# Side-chain changes in a minibinder designed against a serine hydrolase

The starting design is a 69-residue minibinder that rests its first and third helices against a serine hydrolase from the Terrabacteria group.

Target sequence: MSNAGLWRRLESRLSHMIDGFAGVAGASVKDLSSGDGVSVRGDEQFPTASTIKIHVLTQLLSRAERGELDLGKRIRLTPEMFGAGSGVIHYMENEPELSLLDIATLMIIVSDNTATNMCIDLAGIEGTNELLNKMGLKATKLRRKMMDSDAIQRGDENVSTPNDLVEMLTLLHSGKPSSKVADQVLHIIGKPKSAPINRGVPSGLVVANKPGGMERVRCDAGIVFLDKNPYALSIMTNFGLEDGVKQEAFIVEVVKEIHQTMVAIDSTNEFGLGVPKYTSR

Starting binder sequence: GRDYPGWSDTLYEAGLILFKNYLIEDNPEELMEQFFEDNPELDDDEYSEDEQFKALAKFIQDKYDEKRR

A model of the two together, with the target as the first chain:
Amino acid sequence: MSNAGLWRRLESRLSHMIDGFAGVAGASVKDLSSGDGVSVRGDEQFPTASTIKIHVLTQLLSRAERGELDLGKRIRLTPEMFGAGSGVIHYMENEPELSLLDIATLMIIVSDNTATNMCIDLAGIEGTNELLNKMGLKATKLRRKMMDSDAIQRGDENVSTPNDLVEMLTLLHSGKPSSKVADQVLHIIGKPKSAPINRGVPSGLVVANKPGGMERVRCDAGIVFLDKNPYALSIMTNFGLEDGVKQEAFIVEVVKEIHQTMVAIDSTNEFGLGVPKYTSR
Amino acid sequence: GRDYPGWSDTLYEAGLILFKNYLIEDNPEELMEQFFEDNPELDDDEYSEDEQFKALAKFIQDKYDEKRR
């Protein structure tokens, strides 16, 4: 009873904001301590853009845990490996050697497409999708490398839903596919970023997330670690009618609305009365 | 800390990774501080993240070339 009103209010607020967005949007929120949550267009399919890199990372680290890959192996990065778009590696003509772990980290923190396409090769598209299926992520598919124009032309797109992204984060938080792999994934996606979730919550909170962007597509998905009620969220958009700055500003405003509700849940008792944050009993 | 106004933690973290792997005998924190001191214009909001990464890559490669001769 005490929290049901807050969840109904949040659902109503999110529906209103999404209806007013210049494009198509969906959102999903889950309190990771209670399992309670809401979604708006939560089962609608969206392109993931770079949010799929969470799933690639999970498969890569799972292979390493099985001894199939060596995270410490140093790989020489040559210009023929360079991918277009996001990243820093494609500017490094002196052919640096990086460990596989550092390549995977750059895939996440700067969304490096050279790193990503190498990680996809090592994780395997088929192997990644097999892992996702085993984890019960039925709406998430890895179908192409970054900037693969032939695949884009064929309609082979990386897709998910707001609910399936939140389910991925829920599984990681619960220690799936293994506690070691899940902890490593959360550590890497928890590194500092200037993404919309990070901008929508107070500085100093731990946020583990991966944003994504493509022409007319903006999204972000992650976990915000409150003291009592850490929560997973995803906001996905496509068919954007305005520029990317305005699309991201919309996501930031949605994050602020979600966070306000989650802080209220985290800081109130079963009767909805405010309690001090550090009250112990 | 926030020693360099407007700089993202992302740029700093990427730099630490690259310097550590590329110039492993140097102090990567010290080199990142030098990078920010040598490139104060990157604090401008008109400077894209891509332009920041390009400048970082050039700085690292110049340091590598200095050490190798």
């Amino acid at each position: 009873m005490s929290n049901a009103g807050l969840w109904r209010r949040l659902e109503s607020r999110l529906s209103h904001m999404i209806d007013g967005f210049a494009g198509v949007a969906g959102a999903s929120v889950k309190d990771l301590s209670s399992g309670d949550g809401v979604s708006v267009r939560g089962d609608e399919q969206f392109p993931t853009a770079s949010t799929i890199k969470i799933h690639v990372l999970t498969q890569l680290l799972s292979r390493a845990e099985r001894g199939e890959l060596d995270l410490g192996k140093r790989i020489r990065l040559t210009p023929e490996m360079f991918g277009a778009g996001s990243g820093v590696i494609h500017y490094m003509e002196n052919e640096p050697e990086l460990s596989l772990l550092d390549i995977a980290t750059l895939m996440i923190i700067v969304s490096d497409n050279t790193a990503t396409n190498m990680c996809i090769d090592l994780a395997g598209i088929e192997g990644t999708n097999e892992l996702l299926n085993k984890m019960g992520l039925k709406a998430t598919k890895l179908r192409r490398k970054m900037m693969d124009s032939d695949a884009i032309q064929r309609g082979d797109e990386n897709v998910s839903t707001p609910n399936d992204l939140v389910e991925m984060l829920t599984l990681l938080h619960s220690g799936k596919p293994s506690s070691k792999v899940a902890d490593q994934v959360l550590h890497i996606i928890g590194k500092p970023k200037s993404a919309p979730i990070n901008r929508g919550v107070p500085s100093g909170l731990v946020v583990a997330n991966k944003p994504g962007g493509m022409e007319r597509v903006r999204c972000d998905a992650g976990i915000v670690f409150l003291d009592k009620n850490p929560y997973a969220l995803s906001i996905m958009t496509n068919f954007g009618l305005e520029d990317g700055v305005k699309q991201e500003a919309f996501i930031v405003e949605v994050v602020k609305e979600i966070h306000q509700t989650m802080v209220a849940i985290d800081s109130t008792n079963e009767f909805g009365l405010g309690v001090p944050k550090y009250t112990s009993r | 800390g926030r020693d360099y106004p407007g700089w993202s933690d992302t740029l700093y973290e990427a730099g630490l990774i690259l310097f550590k792997n590329y110039l492993i005998e140097d102090n990567p924190e010290e080199l990142m501080e030098q990078f920010f001191e040598d490139n104060p214009e990157l604090d401008d909001d008109e400077y894209s993240e891509d332009e920041q990464f390009k400048a970082l890559a050039k700085f690292i490669q110049d340091k590598y070339d200095e050490k190798r001769r």

On the first helix, binder Leu18 and Tyr22 lie against a largely nonpolar surface around target Met92, Ile17 meets target Asp102, Thr105 and Leu106, and Asn21 hydrogen-bonds to target Arg74 and Asp102. The third helix follows the target from Gly87 to Asn94, with binder Asp50, Lys54 and Ala57 gathered around target Tyr91.

The structures are computed, and every statement about binding rests on a predicted score for the interface rather than on a measurement. Each variant is made from, and compared with, the best design so far, called the baseline.

1. Changing binder Glu13 to Gln leaves predicted affinity essentially unchanged. The glutamate only grazes target Ile109, Lys191 and Pro192, while the glutamine settles against Pro192. The negative charge appears to contribute little in this pose, and the baseline stays.

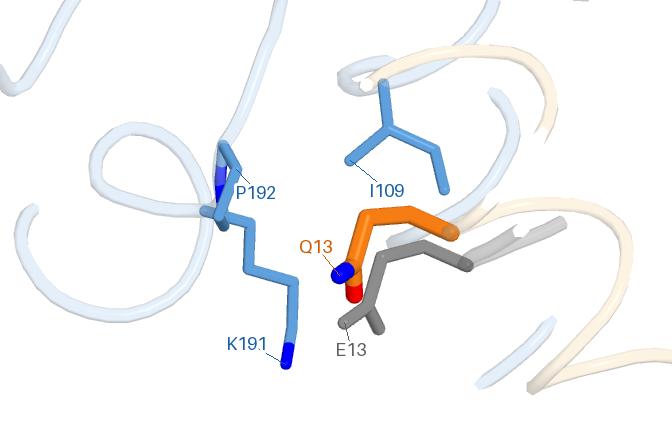
Binder Glu13 to Gln beside target Ile109, Lys191 and Pro192, with the old side chain gray, the new one orange and target residues blue. In every panel, a dashed line is a polar contact in that particular model; the text counts only contacts that most of the models share.

2. With binder Gln61 changed to Ile, the variant is level with the baseline by the score. Glutamine hydrogen-bonds to the backbone of target Tyr91, Glu93 and Asn94 and touches Met92 and Asn94. Isoleucine keeps only the packing, so either those bonds add little or nonpolar contact makes up for them. Gln61 remains.

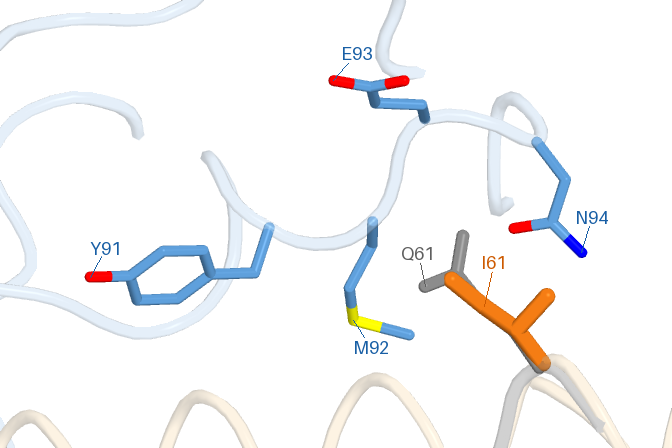
Binder Gln61 to Ile beside target Tyr91, Met92, Glu93 and Asn94.

3. A variant combining binder Glu13 to Arg, Ile17 to Ala and Gln61 to Arg is predicted to bind far more weakly and is discarded. It cannot be placed on the target reliably, so its contacts are unknown. Alanine would give up much of the packing against target Asp102, Thr105 and Leu106, Arg13 would bring positive charge near target Lys191, and Arg61 might crowd the loop around target Met92. These possibilities cannot be separated.

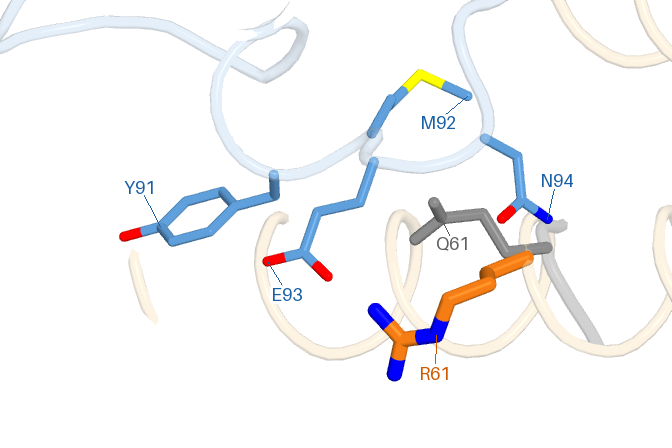
Binder Gln61 to Arg near target Tyr91, Met92, Glu93 and Asn94, with the variant laid onto the baseline pose.

4. Predicted affinity is far lower when binder Leu18 alone is changed to Arg. The leucine nestles against target Val88, Met92 and Leu98, whereas the arginine variant has no dependable bound arrangement. A long, charged side chain is probably costly to bury among these hydrophobic groups. Leu18 is retained.

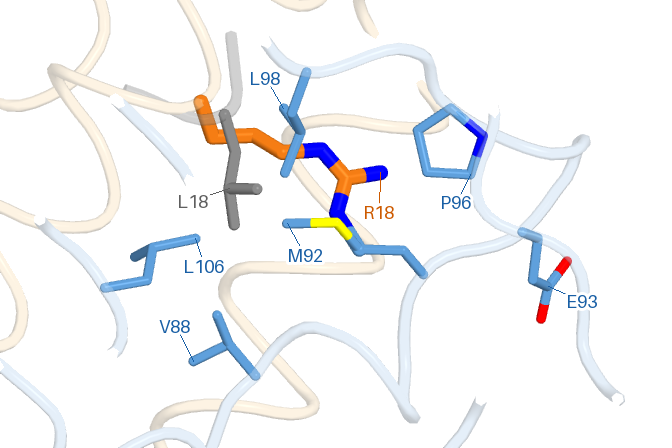
Binder Leu18 to Arg amid target Val88, Met92, Glu93, Pro96, Leu98 and Leu106.

5. Together, binder Asp9 to Asn, Tyr22 to Glu and Phe53 to Asn give a variant that is inferior by the score. Asn9 still touches target Pro192, but Glu22 loses the tyrosine's contacts with target Met92, Asn94 and Pro96, and Asn53 loses those with target Gly87, Val88 and Val110. The binder shifts, forming peripheral contacts while its Leu18 leaves target Val88. Replacing aromatic rings with smaller polar groups plausibly strips away useful packing, though no single change can be blamed. None is kept.

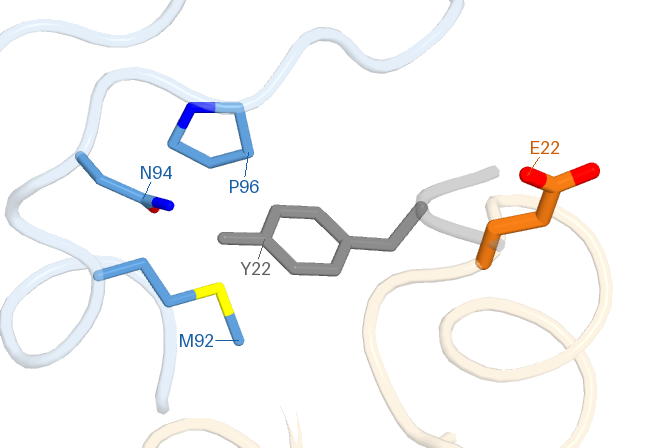
Binder Tyr22 to Glu beside target Met92, Asn94 and Pro96.

6. The change of binder Asp9 to Pro is predicted to tighten binding. Aspartate packs against target Pro192, and proline extends the contact to Lys193. Binder Thr10 gains a hydrogen bond to the backbone of target Ser194, although binder Asn21 loses its bonds to target Arg74. Proline is well suited to the first turn of a helix, and may steady this end while offering the target loop a nonpolar ring. This variant becomes the baseline.

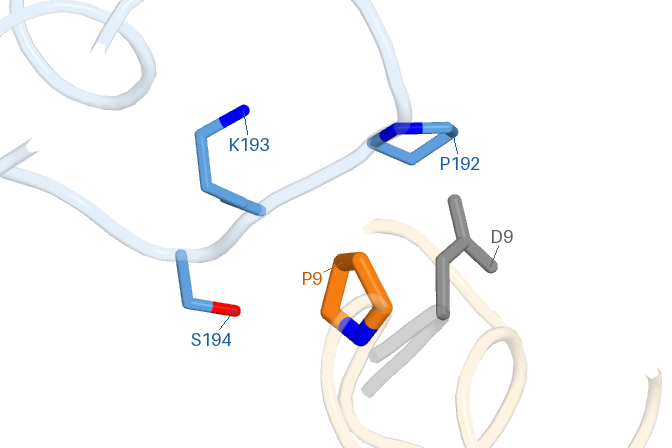
Binder Asp9 to Pro beside target Pro192, Lys193 and Ser194.

7. Binder Phe53 to Leu makes no appreciable difference to the score. Leucine gives up the contact with target Gly87 but still reaches Val88 and Val110, which suggests that hydrophobic bulk is sufficient here without an aromatic ring. The baseline keeps Phe53.

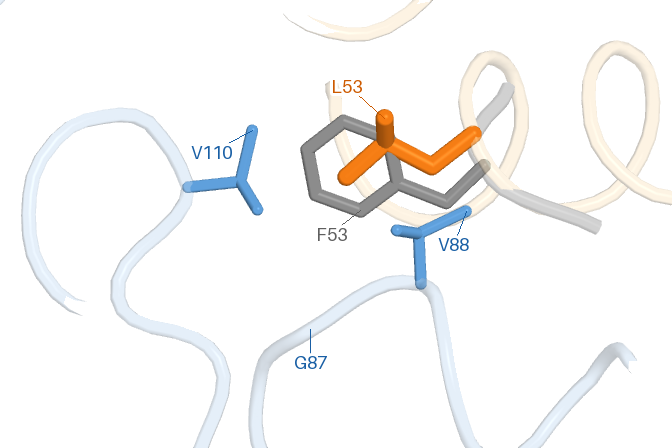
Binder Phe53 to Leu beside target Gly87, Val88 and Val110.

8. When binder Leu56 becomes Asn, predicted affinity is much lower. Neither side chain makes lasting contact with the target, and the scattered gains and losses elsewhere do not explain so large a drop. Leucine may support the packing between the binder's own helices, a role for which polar asparagine is poorly suited. The change is dropped.

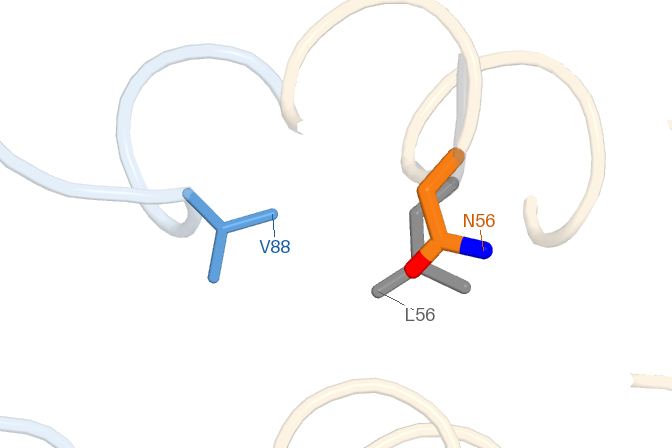
Binder Leu56 to Asn, shown with target Val88.

9. The variant changing binder Ala57 to Val is predicted to bind more weakly. Alanine touches only target Tyr91, while valine also reaches Val88 and Met92. However, binder Gln61, a turn away, loses its packing on target Met92 and its bond to the backbone of Glu93. The branched side chain may be too bulky for a close approach, and valine also favors helices less than alanine does. Ala57 stays.

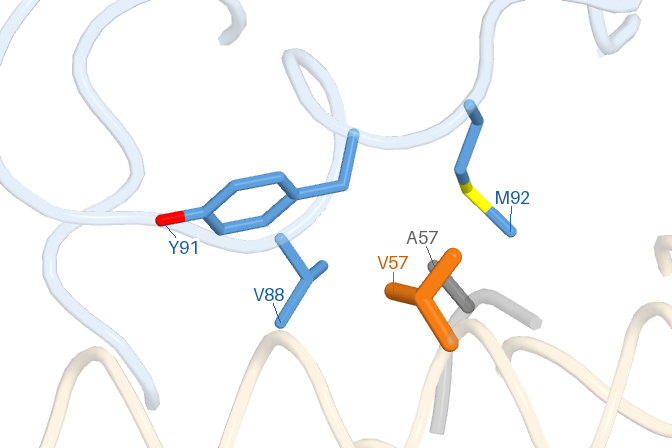
Binder Ala57 to Val beside target Val88, Tyr91 and Met92.

10. Changing binder Lys54 to Val is inferior by the score. Both residues pack against target Tyr91, so the contacts offer little explanation, although binder Gln61 loses its bond to the backbone of target Asn94. Lysine's long, flexible chain may lie along the ring more comfortably and suit the helix better. Lys54 is retained.

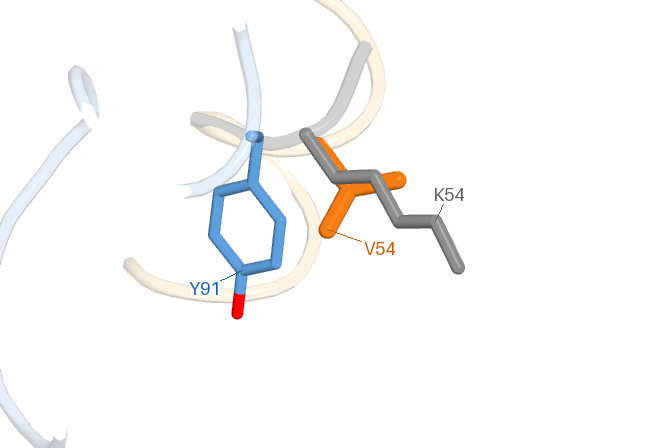
Binder Lys54 to Val beside target Tyr91.

11. Shortening binder Gln61 to Asn gives higher predicted affinity. In the baseline, glutamine bonds to the backbone of target Glu93 and Asn94; asparagine bonds instead to that of Tyr91 and Glu93, and packs on Met92 and Glu93. Binder Tyr64 also comes to rest on target Asn94, and binder Ser8 bonds to target Ser194. Since isoleucine merely matched glutamine earlier, the gain may reflect a better fit of the short amide to this loop. Asn61 joins Pro9 in the baseline.

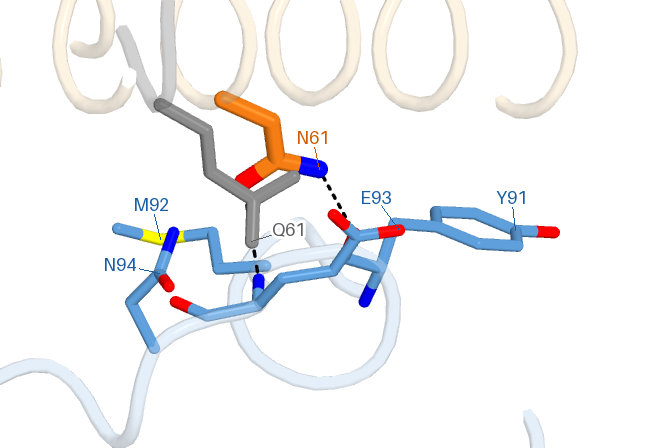
Binder Gln61 to Asn beside target Tyr91, Met92, Glu93 and Asn94.

12. A variant carrying binder Ile24 to Pro, Asp50 to Gln and Phe53 to Leu is superior by the score. Position 24, in a loop, has no persistent target contact with either residue. Gln50 preserves the aspartate's hydrogen bond to target Tyr91 and reaches further, bonding to the backbone of Gly85 and Gly87 and touching Ser86. Leu53 covers target Gly87, Val88 and Val110, as phenylalanine did. Salt bridges also appear from binder Glu13 to target Lys191 and from binder Lys20 to target Asp102. Leu53 alone was neutral earlier and Gln50 offers an attractive explanation, but its effect is not isolated from that of Pro24 or of the combination. All three changes are carried forward.

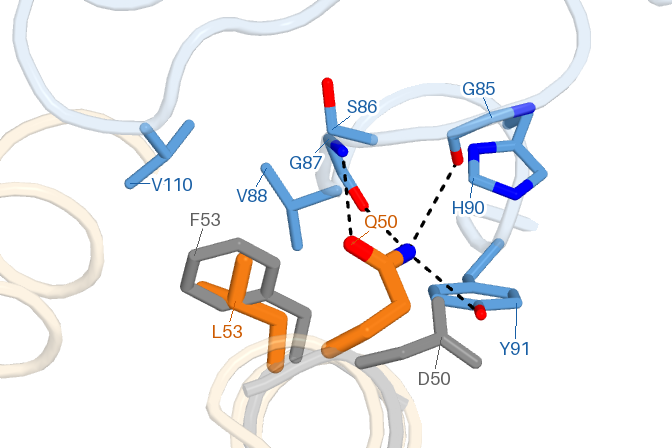
Binder Phe53 to Leu and Asp50 to Gln near target Gly85, Ser86, Gly87, Val88, His90, Tyr91 and Val110.

13. Predicted affinity holds about steady when binder Tyr22 is changed to Gln. Both side chains pack against target Met92 and Pro96, so the ring seems dispensable provided this contact survives, as it did not in the variant containing Glu22. The baseline keeps Tyr22.

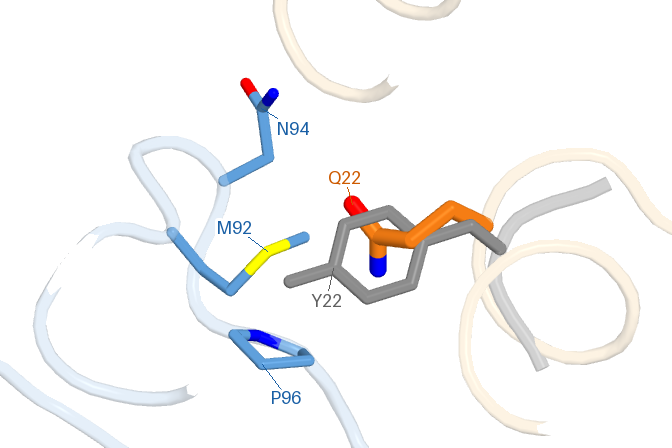
Binder Tyr22 to Gln beside target Met92, Asn94 and Pro96.

14. The combination of binder Leu18 to Asn, Asn61 to Tyr and Arg68 to Leu is far inferior by the score and is not adopted. No trustworthy pose emerges. The changes would put a polar group against target Val88, replace the amide that bonds to the backbone of target Tyr91 and Glu93 with a bulky ring, and remove a hydrogen bond to target Asn94. The earlier Arg18 result makes the loss of leucine a suspect, but the other changes may contribute.

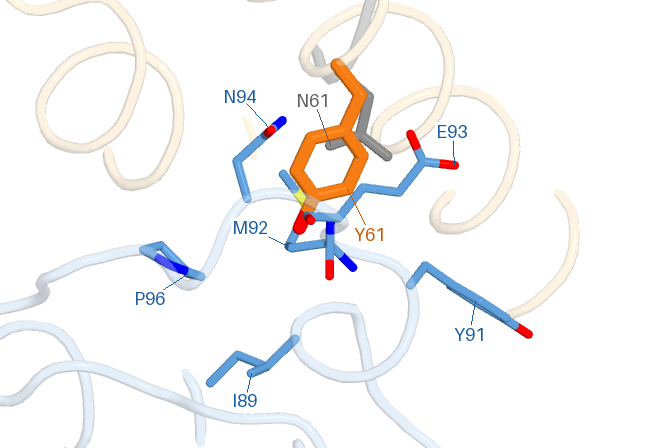
Binder Asn61 to Tyr near target Ile89, Tyr91, Met92, Glu93, Asn94 and Pro96, with the variant laid onto the baseline pose.

The best design overall is variant 12, which differs from the start by Pro9, Pro24, Gln50, Leu53 and Asn61. Its interface is modelled with confidence, and it is predicted to bind far more tightly than the starting design.

Final binder sequence: GRDYPGWSPTLYEAGLILFKNYLPEDNPEELMEQFFEDNPELDDDEYSEQEQLKALAKFINDKYDEKRR

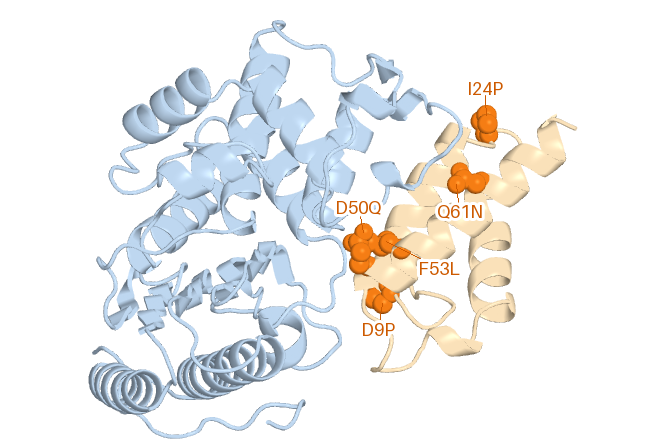
The final complex, with the target pale blue, the binder pale orange and side chains that differ from the start shown as orange spheres.

Against this target, the predictions favor a hydrophobic center bordered by polar groups that reach exposed loop backbone. At the center, they favor binder Leu18 against target Val88, leucine or phenylalanine at binder position 53 against target Val88 and Val110, and small Ala57 and long Lys54 beside target Tyr91. Binder Leu56 matters despite lacking a steady target contact. Binder Ile17 and Asn21 remain by target Asp102, though neither is tested alone.

Around the center, the predictions favor binder Pro9 against target Pro192, Asn61 against the backbone of target Tyr91 and Glu93 and, as part of a combination, Gln50 by target Gly85 and Gly87. Binder positions 13 and 22 both tolerate glutamine. The changes to avoid are arginine at binder position 18, asparagine at 56, valine at 54 or 57, and probably the simultaneous loss of packing at 22 and 53.